# A nanobody against nuclear receptor 2C2-associated protein-like

The nanobody covers a surface made from the target's N-terminal loop, the strand that follows it, a short helical stretch and several neighbouring loops. The target is a metazoan nuclear receptor 2C2-associated protein-like sequence, possibly one domain of the protein, and this patch mixes small hydrophobic side chains, exposed backbone and charged groups. Nothing here is measured experimentally: both structures and binding outcomes are computational predictions.

Target sequence: MTDSLLASARVSVSSVLNRNVKEFGKQFLIDGSDETCWNSDEGLPQWVLLRFLHPVLIARLCVRFQGGFAGRECHLEGGDSPQTLRRLADFYPEDVNALQTFDVRAQQPVSVARLVFASSTDFYGRVVVYSLDLLGDCA

Starting nanobody: QVQLQESGGGLVQPGGSLRLSCAASGTFSNLYYAGWYRQAPGKERELVASINRSGRTHYAESVEGRFTISRDNVKNTLYLQMNSLKPEDTAMYYCRDAVSDSWGQGTQVTVSS

Predicted starting complex, target first:
Amino acid sequence: MTDSLLASARVSVSSVLNRNVKEFGKQFLIDGSDETCWNSDEGLPQWVLLRFLHPVLIARLCVRFQGGFAGRECHLEGGDSPQTLRRLADFYPEDVNALQTFDVRAQQPVSVARLVFASSTDFYGRVVVYSLDLLGDCA
Amino acid sequence: QVQLQESGGGLVQPGGSLRLSCAASGTFSNLYYAGWYRQAPGKERELVASINRSGRTHYAESVEGRFTISRDNVKNTLYLQMNSLKPEDTAMYYCRDAVSDSWGQGTQVTVSS
Repeated sequence: MTDSLLASARVSVSSVLNRNVKEFGKQFLIDGSDETCWNSDEGLPQWVLLRFLHPVLIARLCVRFQGGFAGRECHLEGGDSPQTLRRLADFYPEDVNALQTFDVRAQQPVSVARLVFASSTDFYGRVVVYSLDLLGDCA
Repeated sequence: QVQLQESGGGLVQPGGSLRLSCAASGTFSNLYYAGWYRQAPGKERELVASINRSGRTHYAESVEGRFTISRDNVKNTLYLQMNSLKPEDTAMYYCRDAVSDSWGQGTQVTVSS
């Protein structure tokens, strides 16, 4: 059974456009609105860090970008702490607004995950994300 | 900062119902993604149900069909309707705001005859 892991997670992001957290902050990744989004600032890489209350097995990730501001060369990292993350999977979104789903077959539970957008379809290295979800099981 | 206060716990017989409330107050108390968790004696805290601001919900398998999470965005209040309660549901129940990682102090639910 794969369920959303976000209820068990604390979310952090790499940057917020003009530090305007009220309009563009991390809360808009997980609020369920199609009209609100996290807007990063310029520069690469951009990332989303998730710290889980207990270890999880990550099965799938889902992301919706704004066209023109999508991650291109992306990967998922995981581990026991933010300092010991290892690469778990690569994924390569298309530059479209649609919800995109990527299978990740993590072999071991992790307490921390990070989605890394190593490149972007935006020339200045911004990403804009309307929603993010990780699906899996508690370990 | 967000302050969370649970209420509505108590002692109930198997098969009974309770409704828990969690009032959010303070700065940034919008509950963009929030949920109910429980911890039984000797066990780890586990997710019971979650809801985002648009109203999309998720439930633990052990409570699906019996519990209903809901929210009032005007009052910034989160609810848990618990029906068909079983002795296994006995636990301290906590409200959490995922964005701020804030927890309430909990409300005790005890299901016994």

Numbering runs sequentially along each chain and follows no antibody scheme. At the start, the binder's CDR1 lies against target L6, A7 and the helical stretch, CDR2 meets target D3, D31 and G32, and CDR3 reaches target A7, A9, R10 and Q27. Framework residues touch target A7 and L53. Each step edits the best design so far and is compared with it.

Step 1. V99N, in CDR3, ranks far lower and is dropped. The valine rests against target Q27 in the helical stretch, whereas the asparagine variant has no reliably predicted binding position. A polar amide probably makes a poor substitute for nonpolar packing here.

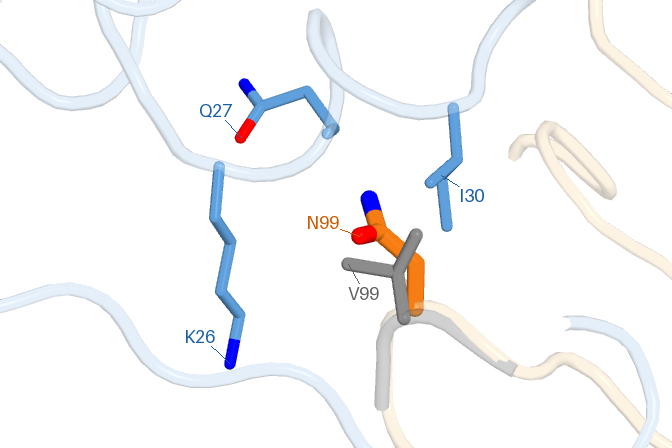
V99N laid onto the earlier pose, with the old side chain in gray, the new one in orange and target K26, Q27 and I30 in blue. Each close-up shows one of several predicted models, with close polar atoms joined by dashes; a bond that most other predictions lack is treated as absent in the text.

Step 2. N52R, in CDR2, ranks higher and is carried forward. The asparagine only lies against target D31. Arginine keeps that contact, touches target G32, hydrogen-bonds to target S4 and the I30 backbone, and forms a salt bridge with target D133. Binder Y33 also gains a hydrogen bond to the target A7 backbone. A long, positive side chain with several donors appears well matched to these acidic loops.

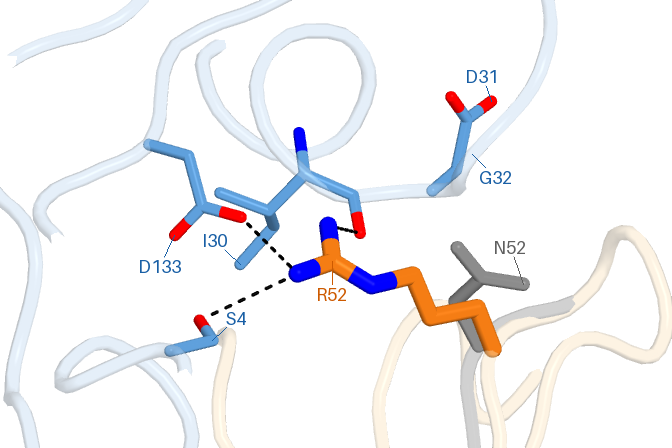
N52R with target S4, I30, D31, G32 and D133.

Step 3. With Y33K, in CDR1, the design ranks far lower, so tyrosine stays. Its ring sits against target L6, A7 and I30, and it hydrogen-bonds to the A7 backbone. The lysine variant binds in a different modelled pose, with a salt bridge to target E23. That charge pair apparently cannot replace an aromatic ring on the hydrophobic patch.

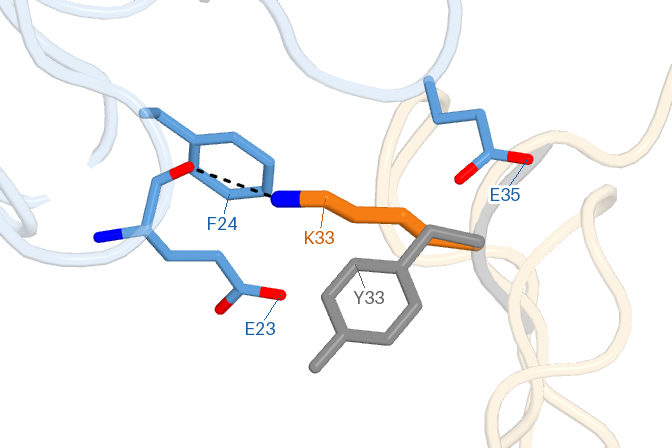
Y33K, with the old binder laid onto the new pose, near target E23, F24 and E35.

Step 4. R52E ranks far lower and is discarded. Arginine links target S4, I30, D31, G32 and D133, while the glutamate variant cannot be placed with confidence. Glutamate cannot donate the same hydrogen bonds, and target D31 and D133 would probably repel it.

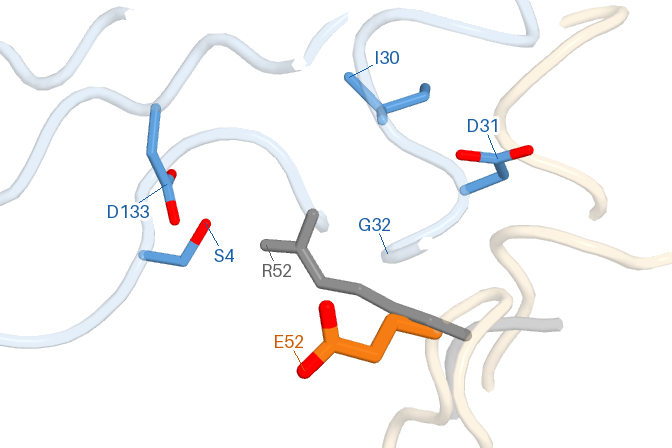
R52E laid onto the earlier pose, with target S4, I30, D31, G32 and D133.

Step 5. The CDR3 edit R96Y ranks far lower, and arginine is retained. It hydrogen-bonds to the backbone of target A7 and A9, where loop becomes strand. With tyrosine, no dependable pose emerges. A rigid ring with one hydroxyl is presumably unable to bridge these backbone groups as a guanidinium does.

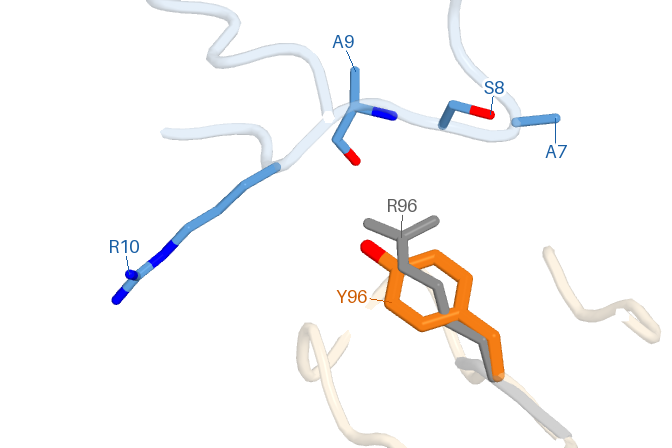
R96Y laid onto the earlier pose, with target A7, S8, A9 and R10.

Step 6. Together, Y33W and S54L rank far lower, and neither is kept. Binder Y33 covers target L6, A7 and I30, while S54 in CDR2 touches target G32 and shares a backbone hydrogen bond with target D31. The variant's placement is uncertain. Either larger side chain might crowd its site, but their effects cannot be separated.

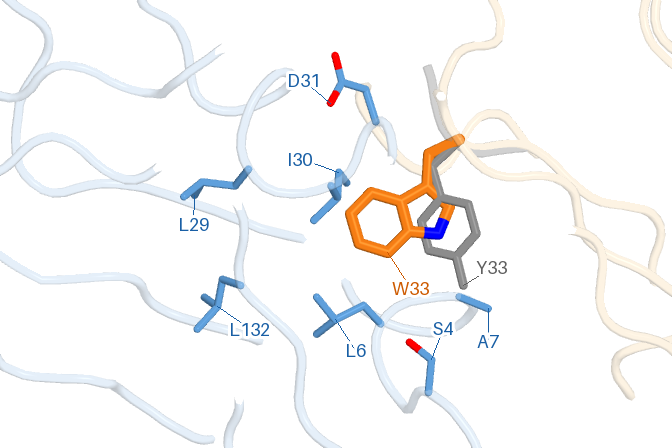
Y33W laid onto the earlier pose, with target S4, L6, A7, L29, I30, D31 and L132.

Step 7. Y33V paired with A98G ranks far lower and is set aside. Beforehand, the tyrosine covers the hydrophobic patch and A98 in CDR3 just grazes target A9; afterwards, the prediction settles on no trustworthy arrangement. Both edits remove packing surface, and glycine may also loosen the loop, so either could be responsible.

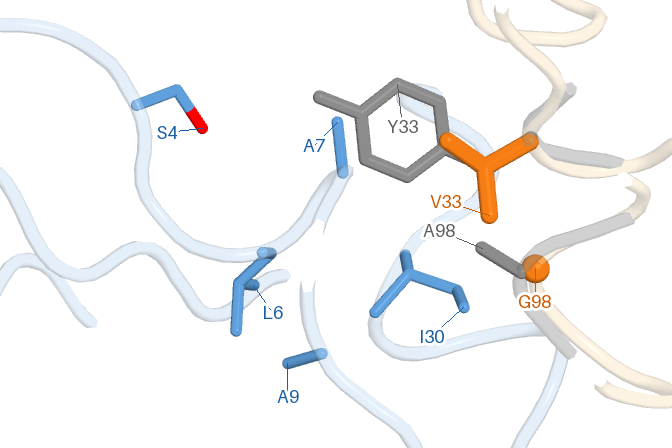
Y33V and A98G with target S4, L6, A7, A9 and I30.

Step 8. Combining Y32T and Y33H gives a design that ranks far lower, so both tyrosines remain. Binder Y32 lies against target Q27, F28 and D31, beside the patch under binder Y33. The variant has no reliable pose from which to read new contacts. The smaller side chains probably cover this surface less well, though the share of each is unknown.

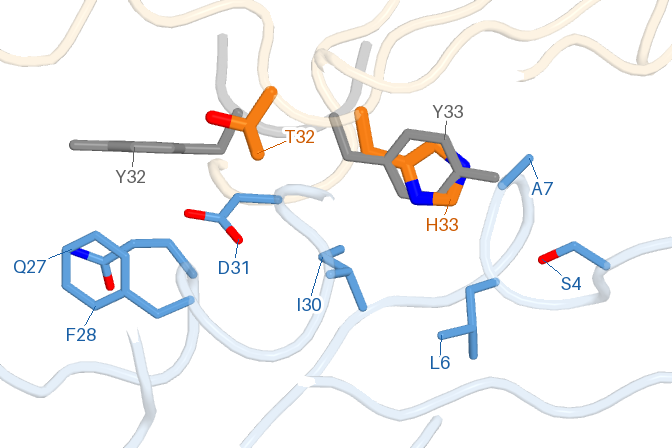
Y32T and Y33H with target S4, L6, A7, Q27, F28, I30 and D31.

Step 9. On its own, Y32P ranks far lower and is rejected. Proline still touches target Q27 but loses the tyrosine's contacts with target F28 and D31. The backbone hydrogen bond between binder R53 and target D31 also disappears. Loss of the aromatic ring, or proline's constraint on the backbone, seems to disturb CDR2 as well as CDR1.

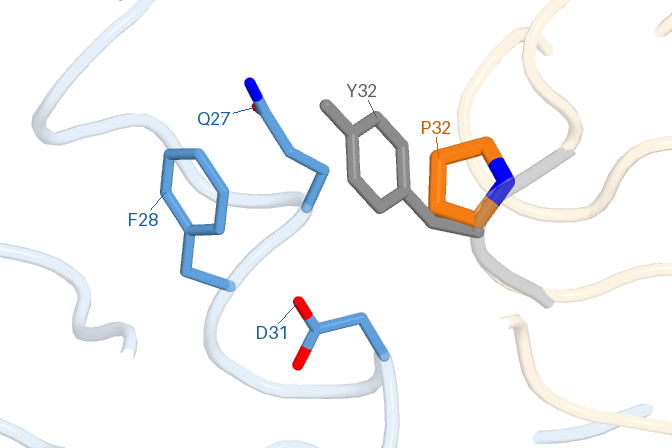
Y32P with target Q27, F28 and D31.

Step 10. H58Q with V99I ranks far higher, and both edits enter the best design so far. In CDR2, glutamine gives up histidine's hydrogen bond to target D3 but stays against it, adding contact with target S4 and a hydrogen bond to its backbone. In CDR3, isoleucine keeps the contact with target Q27 and reaches target I30, although valine's backbone hydrogen bond to target K26 is lost. Elsewhere, binder R96 gains contact with target L53, while binder E44 and R45 let go of target H54. The added nonpolar reach and the new backbone bond are both plausible causes, and neither edit can take sole credit.

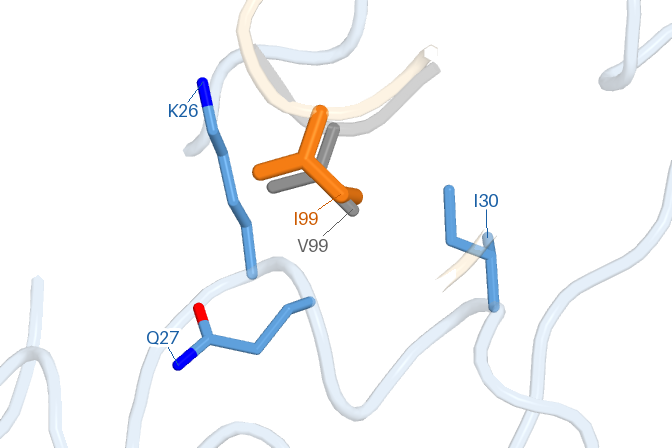
V99I with target K26, Q27 and I30.

Step 11. F28D, in the binder's CDR1, ranks about level and is not adopted. Phenylalanine rests on target K22, which aspartate only brushes despite its opposite charge. Binder R53 gains packing and a salt bridge with target D31, while binder Y32, R52 and S54 each lose a contact with target D31 or G32. These changes may offset one another, or position 28 may simply contribute little.

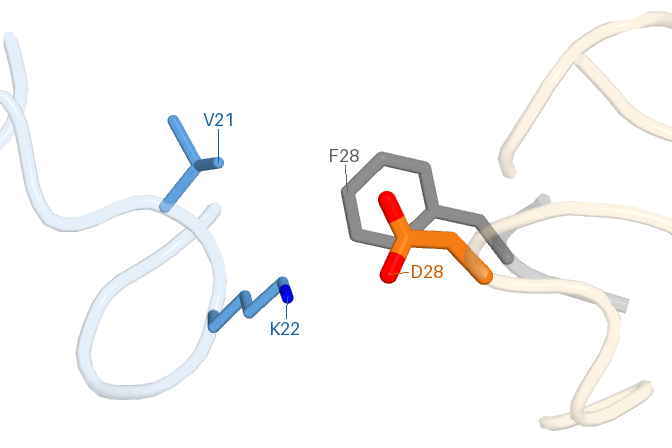
Binder edit F28D with target V21 and K22.

Step 12. With A98V, the design ranks far higher and becomes the best design so far. Alanine lightly touches target A7 and A9; valine also approaches target L6 and I30, though all these contacts remain slight. Binder I99 gains a backbone hydrogen bond to target K26, while binder R52, Q58 and R96 lose packing against target G32, S4 and L53, respectively. Valine may fill spare room over the hydrophobic patch or steady CDR3, but the contacts alone do not explain so large a gain.

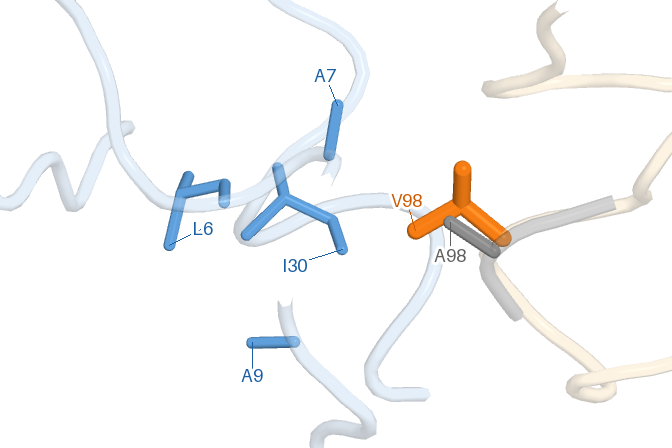
A98V with target L6, A7, A9 and I30.

Step 13. R53L and D101E together rank lower and are left behind. Leucine at binder position 53 preserves the backbone hydrogen bond with target D31 but loses arginine's salt bridge to it. In CDR3, glutamate stays against target R10 and adds a salt bridge there. Binder Q58 regains packing with target S4, and I99 loses its bond to target K26. The new charge pair may be worth less than the old, although neither edit is tested alone.

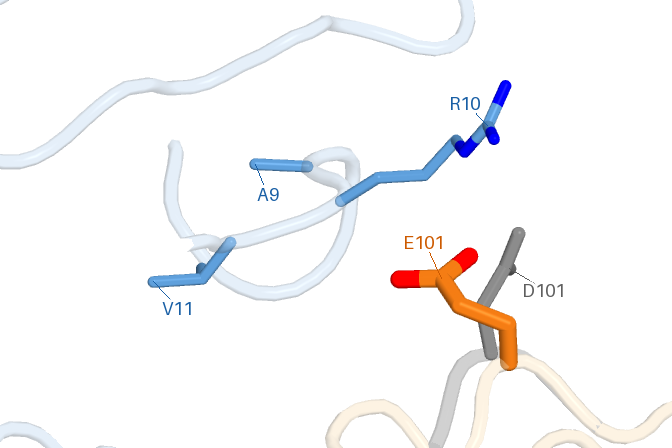
D101E with target A9, R10 and V11.

Step 14. The pair Y32E and S54P ranks lower and is not kept. Neither new residue holds a steady target contact, whereas tyrosine meets target Q27, F28 and D31, and serine bonds to the target D31 and G32 backbone. Binder Y33 also loses target I30, and R52 loses its hydrogen bonds to target S4 and I30, though binder Y37, V98 and I99 gain some packing. Glutamate may be repelled by target D31, and proline lacks both a backbone NH and a hydroxyl; either could matter.

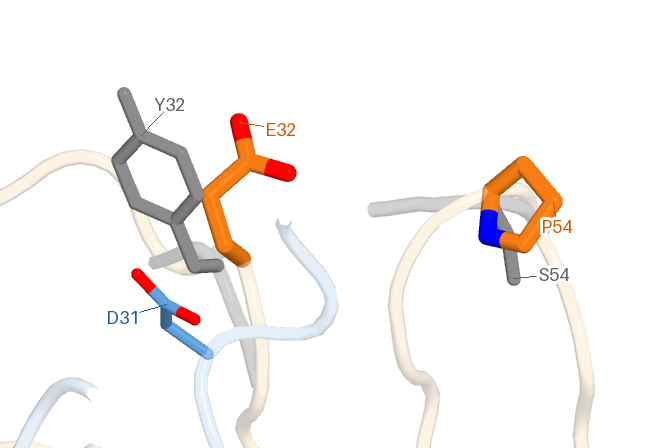
Y32E and S54P, with the old binder laid onto the new pose, near target D31.

Step 15. Y33N with R56M ranks far lower, leaving the best design so far unchanged. Asparagine hydrogen-bonds to the target I30 backbone but gives up tyrosine's packing and its bond to target A7. In CDR2, methionine loses arginine's salt bridge to target D133 and finds no lasting partner. Binder Y32 also loses target Q27, F28 and D31. The result fits the other edits at position 33, though the lost charge may contribute too.

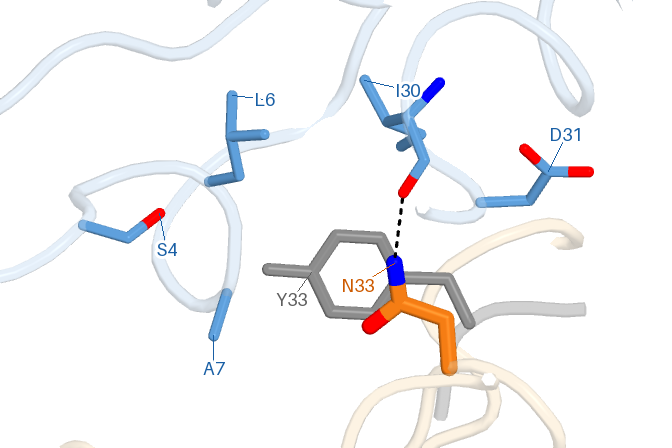
Y33N with target S4, L6, A7, I30 and D31.

The best design overall is that of step 12, which carries N52R, H58Q, A98V and V99I. It ranks far higher than the start, and its interface is predicted with confidence.

Final nanobody: QVQLQESGGGLVQPGGSLRLSCAASGTFSNLYYAGWYRQAPGKERELVASIRRSGRTQYAESVEGRFTISRDNVKNTLYLQMNSLKPEDTAMYYCRDVISDSWGQGTQVTVSS

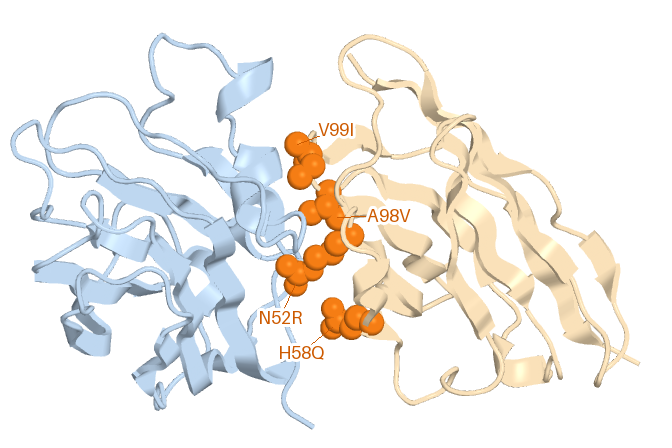
The whole final complex, with the target in pale blue, the binder in pale orange and the side chains that differ from the start as orange spheres.

The predictions favor a binder that covers target L6, A7, I30 and the adjoining helical surface with aromatic and branched nonpolar side chains. Binder Y32 and Y33 appear central, since every variant replacing either ranks lower, though often alongside another edit. Valine is favored over alanine at binder position 98, and isoleucine at 99 is favored in combination with glutamine at 58.

Around this core, the predictions favor positive charge and hydrogen-bond donors. Binder R52 reaches target S4, I30 and D133, and R96 holds the target A7 and A9 backbone. Binder R53, S54 and R56 engage the acidic loops at target D31, G32 and D133, although their value is inferred only from paired edits. The changes to avoid in the binder are negative charge at 52, lysine at 33, proline at 32, tyrosine at 96 and a small polar residue such as asparagine at 99.